# Designing a nanobody against a VCBS repeat-containing protein

The target is a VCBS repeat-containing protein from unclassified Candidatus Riflebacteria.

Target sequence: MKIITSALVLILTGFTTLAAQSPERSVIAELPHGKLVLERSIIPDGLAFNDRITLEQGNEAVEIFESEGRAIQQVIAEDLDGDGTSELLVQMDLGGSGGFREFELLQFKEGVYLPVWLDTGYVAGEASIADRDGSGQKRVYIQYADTEAEPQTEETAVFEFTGGTLQRVQGL

Starting nanobody, numbered sequentially along the chain: QLQLVESGGGLVQAGGSMRLSCAASGSTDESNGGWHRQAPGKQRELVAAIKDKRGGYDDSVKGRFTISRDNTKNTVYLQMNSLKVEDTAVYYCARFKVEPVHKRYWGQGTQVTVSS

Predicted starting complex, target first:
Amino acid sequence: MKIITSALVLILTGFTTLAAQSPERSVIAELPHGKLVLERSIIPDGLAFNDRITLEQGNEAVEIFESEGRAIQQVIAEDLDGDGTSELLVQMDLGGSGGFREFELLQFKEGVYLPVWLDTGYVAGEASIADRDGSGQKRVYIQYADTEAEPQTEETAVFEFTGGTLQRVQGL
Amino acid sequence: QLQLVESGGGLVQAGGSMRLSCAASGSTDESNGGWHRQAPGKQRELVAAIKDKRGGYDDSVKGRFTISRDNTKNTVYLQMNSLKVEDTAVYYCARFKVEPVHKRYWGQGTQVTVSS
């Protein structure tokens, strides 16, 4: 065997110019109502990501989110309102040098995911969902840099799900 | 349904100035607004954003670009000064609508070309 490694490498190392390849596919989560799949396409002329989340249910697949040029960094599935169905918190990088992150929350209602919350402008923003006070209520925590403070400080915004959306928790 | 109308793009010489406008045809979140750009061969990137009363800027435009908002006209602006060839891109307005669902809307994009 003398598989021409050079020729094979050239095909495989066609980098983004070979971005006509199939989208990268990864399973994010297995939910009671379907499998969440992240698909990332690289658009050849722009090197732009077109991230999509689909919900796969048997032989059916439904696109529930498109990043529209934002890079998905993580998706957190947690039941924020206690109804047995996970909400999806999507964390995205907005590109450029500023380190800005954006977050969207999707809620499963009547067989579909609907956007119910968005917040943006978090420098180095990193989300987590936890029940930190032991109350049984999970909250969303976004840790970020406050670059307007002197000296620059690390801050945390805390949100709880109420009234059909996320509300900032005062005093935390 | 929210419609965003972008205007103000075009061709400009390096060192020049240009002002982009993004008028919204419906209720928007008055605390947010942003401008993004996408140059050929690059990922779309945030250029400037207003969150509440604070503006944030990409390092490459800080000191040269200013984002502002006129709520009486429901319009967000990007003032671009000391333009460089590297600023050539399609610029997209991003606005946030609070009802009936919380959703981000994008403009159609406006081309800014900076020639040397």

Every structure here, and every verdict on whether binding rises, falls or holds, is computed rather than measured.

## Mutant 1

Problem: What happens on changing the binder's arginine 104 to alanine, in CDR3?

Solution: Predicted binding is far weaker. Arg104 forms a salt bridge with target Glu102 and rests against Leu118, despite the like charge of target Arg70 nearby. Alanine lacks both charge and reach, a likely cause, though the mutant cannot be placed reliably.

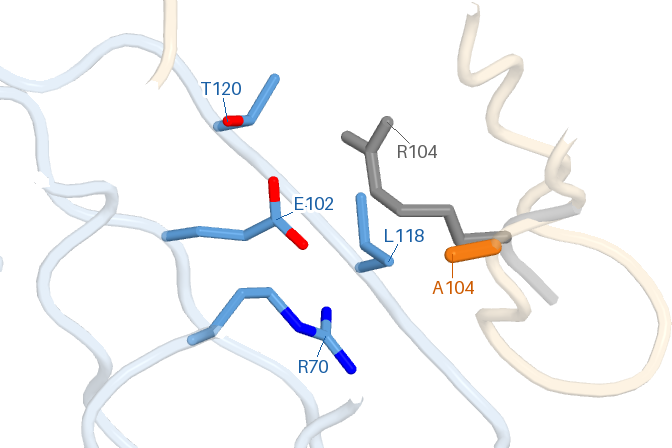
Arginine 104 to alanine, overlaid on the earlier pose, with the old side chain gray, the new one orange and target Arg70, Glu102, Leu118 and Thr120 blue. The close-ups each come from a single predicted structure, whose polar contacts are dashed; some don't hold up in repeat predictions, and the text doesn't count them.

## Mutant 2

Problem: How does changing the binder's arginine 104 to leucine compare with the start?

Solution: It underperforms heavily in silico, again without a dependable pose. Leucine offers more nonpolar surface than alanine but cannot pair with target Glu102, suggesting that hydrophobic bulk is no substitute for the salt bridge.

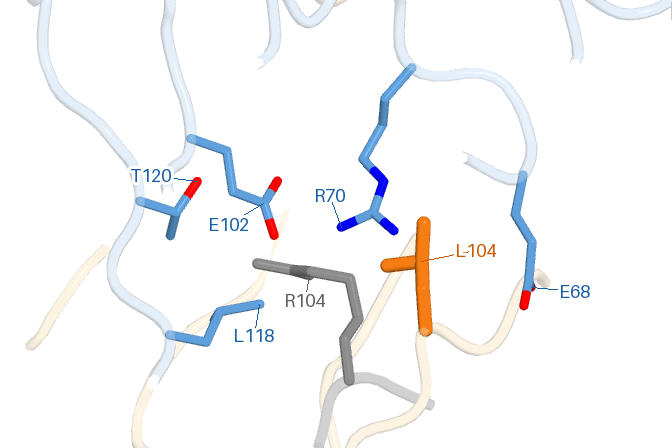
Arginine 104 to leucine, with target Glu68, Arg70, Glu102, Leu118 and Thr120.

## Mutant 3

Problem: What follows from changing arginine 54 to asparagine in the binder's CDR2?

Solution: Predicted binding is weaker, so the start remains the running best. Asparagine keeps the contact with target Glu148 but loses the salt bridge to Asp146. A neutral amide probably suits this acidic patch less well.

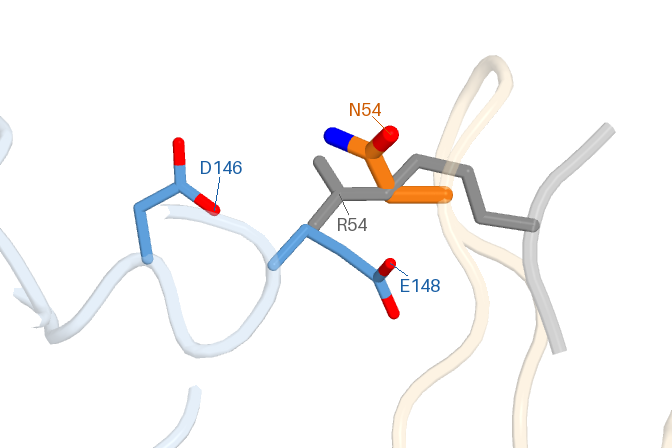
Arginine 54 to asparagine, with target Asp146 and Glu148.

## Mutant 4

Problem: What does changing asparagine 32 to phenylalanine do in the binder's CDR1?

Solution: The mutant outperforms the start in silico and becomes the running best. Asparagine only grazes target Thr120, whereas the larger ring packs against it.

Binder Lys51 also gains contact with Thr120, while binder Arg54 leaves target Asp146 and Glu148 for a salt bridge with Asp119 and a hydrogen bond to the Thr120 backbone. This closer fit may outweigh binder His102's lost contact with target Trp117.

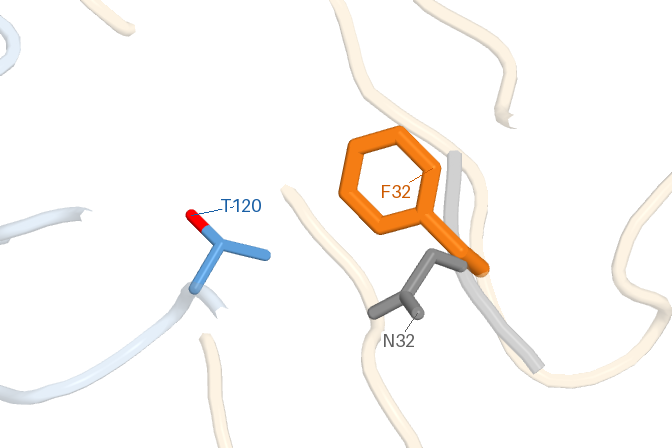
Asparagine 32 to phenylalanine, with target Thr120.

## Mutant 5

Problem: How does the binder fare with phenylalanine 96 to valine, glutamate 99 to glycine and valine 101 to asparagine, all in CDR3?

Solution: It underperforms the running best in silico. Val96 retains contact with target Leu118 and Thr120, and Gly99 brushes Leu118 where glutamate had no stable partner. Asn101 gives up valine's packing against target Val116, and binder His36 loses target Leu94. Reduced packing may be responsible, but no replacement is tested alone.

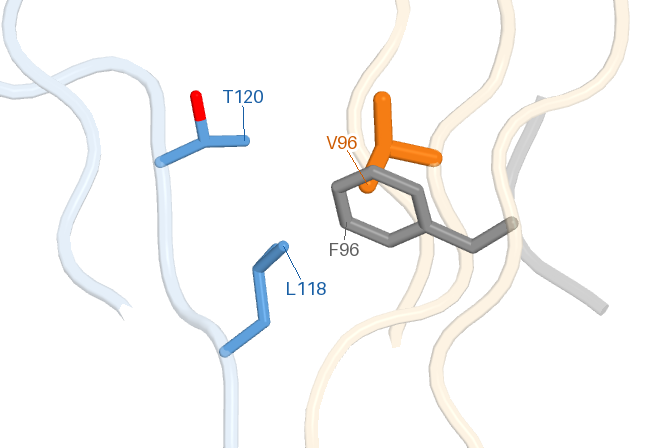
Phenylalanine 96 to valine, with target Leu118 and Thr120.

## Mutant 6

Problem: What if glycine 55 to threonine, in the binder's CDR2, accompanies phenylalanine 96 to valine and valine 101 to asparagine?

Solution: Predicted binding is much weaker. Thr55 trades faint contacts with target Phe100, Gly121 and Thr147 for one with Glu148. Val96 keeps target Leu118 but loses Thr120, and Asn101 meets target Pro115 instead of Val116. Threonine might restrict a loop that needs glycine's flexibility, though the effects cannot be separated.

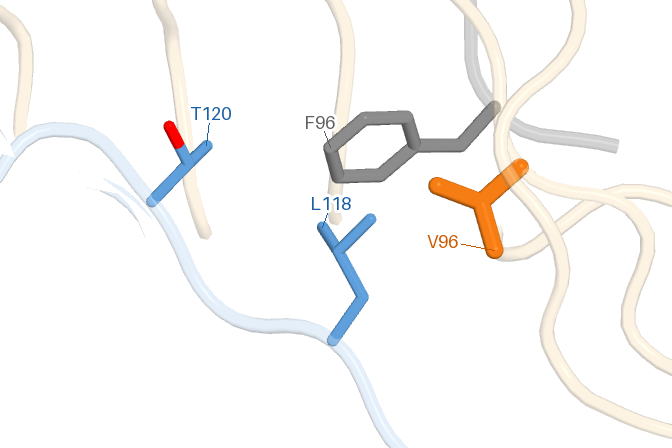
Phenylalanine 96 to valine in this combination, with target Leu118 and Thr120.

## Mutant 7

Problem: What comes of changing the binder's arginine 54 to tryptophan, glycine 55 to lysine and arginine 104 to glycine?

Solution: In silico, the mutant underperforms by a wide margin. Trp54 lies against target Phe100 and Gly121 without arginine's bonds to Asp119 and Thr120. Lys55 merely skims target Glu148, and Gly104 loses the bridge to target Glu102. The drop fits the earlier results at binder position 104, although all three replacements may contribute.

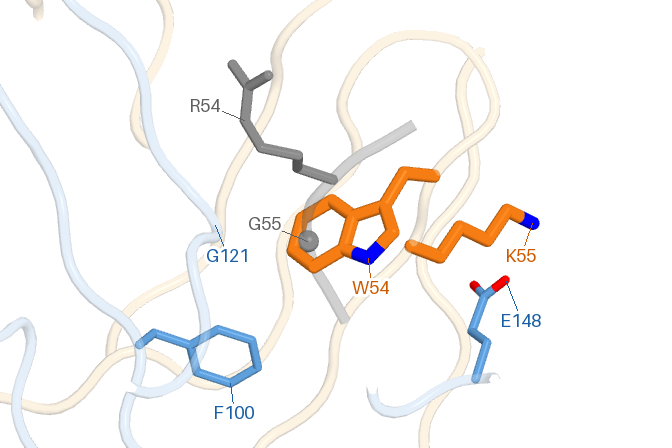
Arginine 54 to tryptophan and glycine 55 to lysine, with the old binder overlaid on the new pose beside target Phe100, Gly121 and Glu148.

## Mutant 8

Problem: How does the binder respond to arginine 54 to lysine, phenylalanine 96 to isoleucine and valine 101 to serine?

Solution: Its predicted binding weakens. Lys54 keeps the positive charge but finds no lasting partner. Ile96 holds target Leu118 without Thr120, and Ser101 touches target Pro115 in place of Val116. Conserving a charge evidently need not conserve its salt bridge.

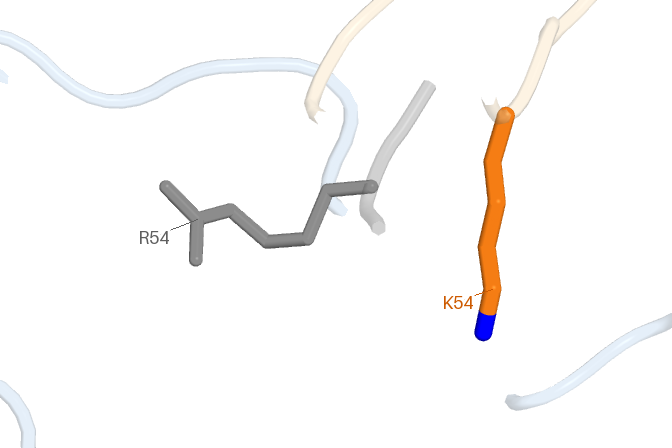
Arginine 54 to lysine, with the old binder overlaid on the new pose and no target residue near enough to draw.

## Mutant 9

Problem: What is the effect of changing only the binder's arginine 54 to phenylalanine?

Solution: Predicted binding is far weaker than for the running best. Arginine bonds to target Asp119 and Thr120 and lies along Gly121, Tyr122 and Tyr144, whereas phenylalanine meets only Glu148. The ring cannot supply those polar bonds, which plausibly explains the loss.

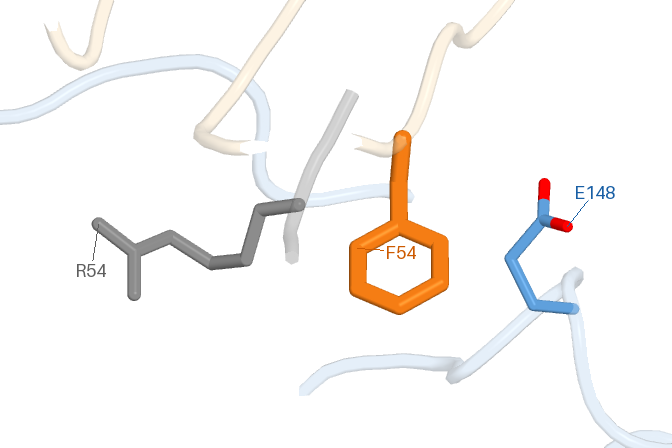
Arginine 54 to phenylalanine, with the old binder overlaid on the new pose beside target Glu148.

## Mutant 10

Problem: What does changing the binder's arginine 54 to isoleucine do?

Solution: This mutant greatly underperforms in silico. Isoleucine likewise exchanges arginine's network for contact with target Glu148, and binder Asp59 loses its packing against target Ser97. Aromatic or aliphatic, a nonpolar side chain seems poorly matched to these acidic surroundings.

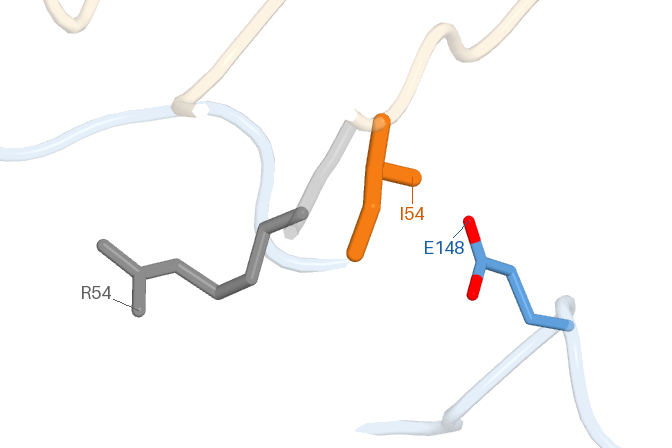
Arginine 54 to isoleucine, with the old binder overlaid on the new pose beside target Glu148.

## Mutant 11

Problem: What happens when the binder combines arginine 54 to lysine with proline 100 to aspartate and valine 101 to proline in CDR3?

Solution: Predicted binding is about the same, and the running best stays. The pose shifts, with Lys54 bridging to target Glu155 instead of Asp119. Pro101 swaps target Val116 for Thr165 and a backbone hydrogen bond with Leu118, while binder position 100 remains unengaged. Binder His36 and Glu45 lose their packing along target Leu94 to Gly96, so gains and losses may cancel.

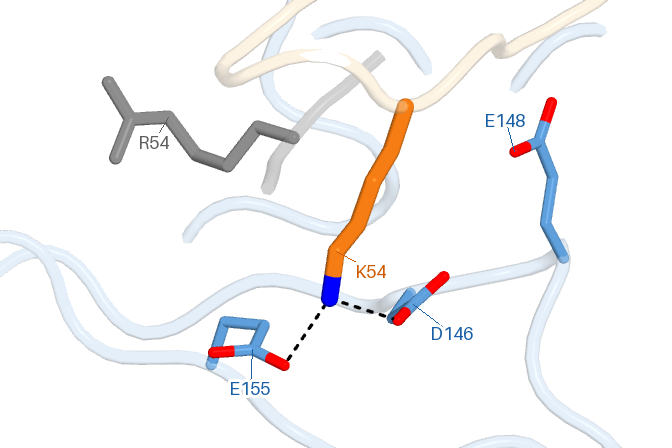
Arginine 54 to lysine, with the old binder overlaid on the new pose beside target Asp146, Glu148 and Glu155.

## Mutant 12

Problem: How do arginine 54 to lysine, glycine 56 to lysine and valine 101 to aspartate affect the binder?

Solution: The mutant roughly ties in silico and is not carried forward. Lys54 pairs with target Glu148. Lys56, also in CDR2, turns a slight touch on target Phe100 into packing and hydrogen-bonds to the Gly121 backbone. These gains may offset losses such as that at Asp101, which leaves target Val116 and scarcely reaches Pro115.

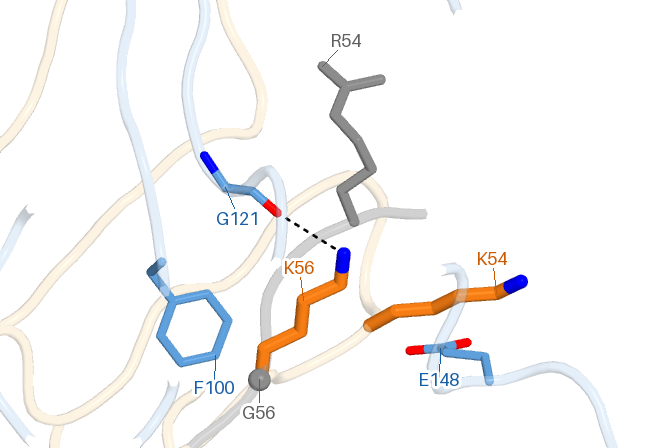
Arginine 54 to lysine and glycine 56 to lysine, with the old binder overlaid on the new pose beside target Phe100, Gly121 and Glu148.

## Mutant 13

Problem: What results from changing the binder's glycine 56 to leucine, phenylalanine 96 to valine and glutamate 99 to glycine?

Solution: Predicted binding is stronger, and all three replacements enter the running best. Leu56 settles against target Phe100 and Gly121, where glycine offered little. Val96 keeps target Leu118 but not Thr120, and Gly99 has no stable partner. Binder Phe32 gains target Leu118 and Asp119, and binder Arg44 hydrogen-bonds to the target Glu68 backbone, although binder Arg54 loses its bonds to Asp119 and Thr120.

Mutant 5 shares the replacements at 96 and 99, which hints at a role for Leu56. It also changes position 101, however, so the credit remains uncertain.

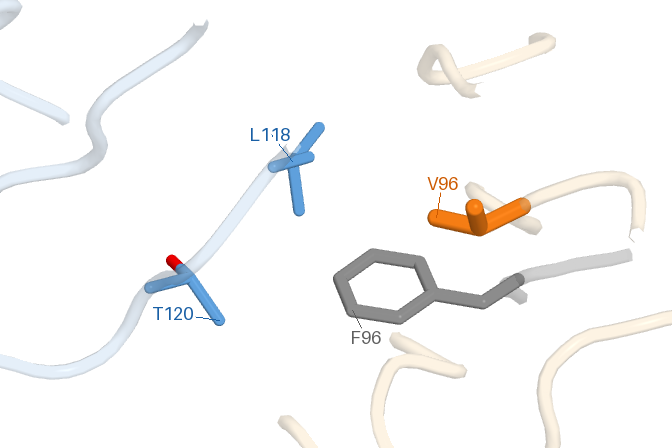
Phenylalanine 96 to valine, shown with target Leu118 and Thr120.

## Mutant 14

Problem: How does the binder fare with lysine 51 to phenylalanine in CDR2, valine 96 to threonine and valine 101 to asparagine?

Solution: It underperforms severely in silico and has no trustworthy pose. In the running best, Lys51 bridges to target Asp119 and hydrogen-bonds to the Thr120 backbone, while the valines contact target Leu118 and Pro115. Removing the charge, making those contacts more polar, or both could be responsible.

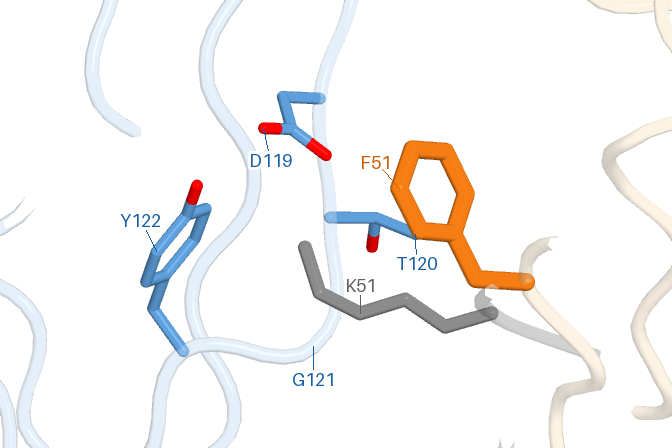
Lysine 51 to phenylalanine, with target Asp119, Thr120, Gly121 and Tyr122.

## Mutant 15

Problem: What follows from changing the binder's leucine 56 to serine?

Solution: Predicted binding is weaker, so leucine stays. Serine still meets target Phe100 but no longer Gly121, and binder Phe32 loses target Leu118. This single replacement suggests that the larger side chain fills the site better.

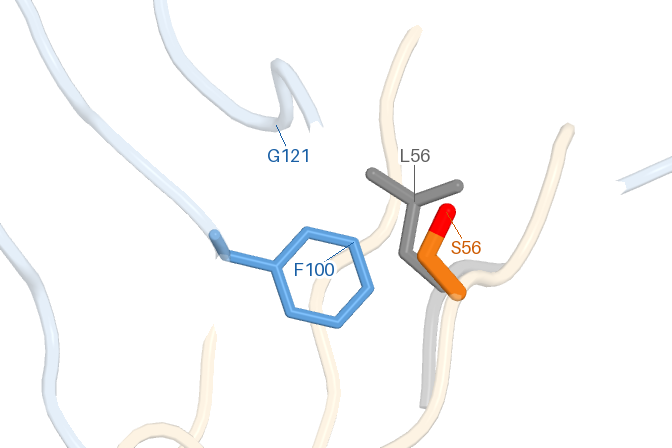
Leucine 56 to serine, with target Phe100 and Gly121.

## What does this target want from a binder?

The overall best is mutant 13, whose predicted binding is far stronger than the start's and whose interface is modelled with confidence. It carries asparagine 32 to phenylalanine, glycine 56 to leucine, phenylalanine 96 to valine and glutamate 99 to glycine.

Final sequence: QLQLVESGGGLVQAGGSMRLSCAASGSTDESFGGWHRQAPGKQRELVAAIKDKRGLYDDSVKGRFTISRDNTKNTVYLQMNSLKVEDTAVYYCARVKVGPVHKRYWGQGTQVTVSS

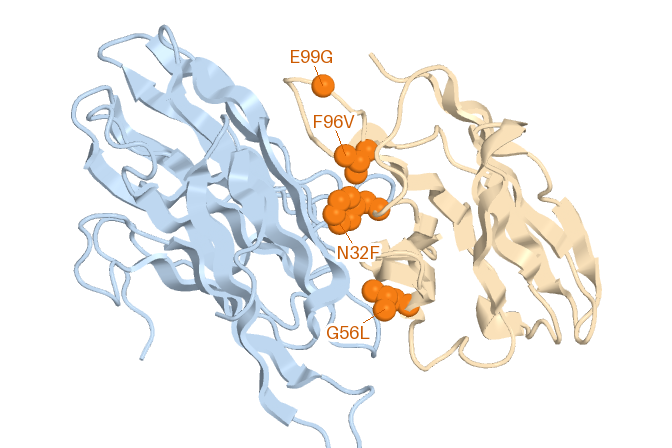
The final complex, with the target pale blue, the binder pale orange and side chains that differ from the start as orange spheres.

The predictions favor nonpolar packing on the target's strands: an aromatic ring at binder position 32 over Leu118 to Thr120, leucine at 56 against Phe100 and Gly121, and valines at 96 and 101 beside Leu118 and Pro115. They also favor long, positive side chains, with binder Lys51 paired to target Asp119 and binder Arg104 to target Glu102.

The target's loops are held largely by the framework. Binder His36, Glu45 and Leu46 line target Leu94 to Gly96, and binder Arg44 and Trp106 hydrogen-bond to target Glu68. From CDR2, Asp58 bonds to target Ser97 and Gly98. None of these binder positions is tested by replacement.

The predictions argue against removing the charge at binder position 104 and, less certainly, against replacing Lys51 or Gly55, which change only in combinations. Uncharged replacements at binder position 54 also underperform wherever tried, yet Arg54 has no steady contact in the final model, so contacts only partly explain that preference.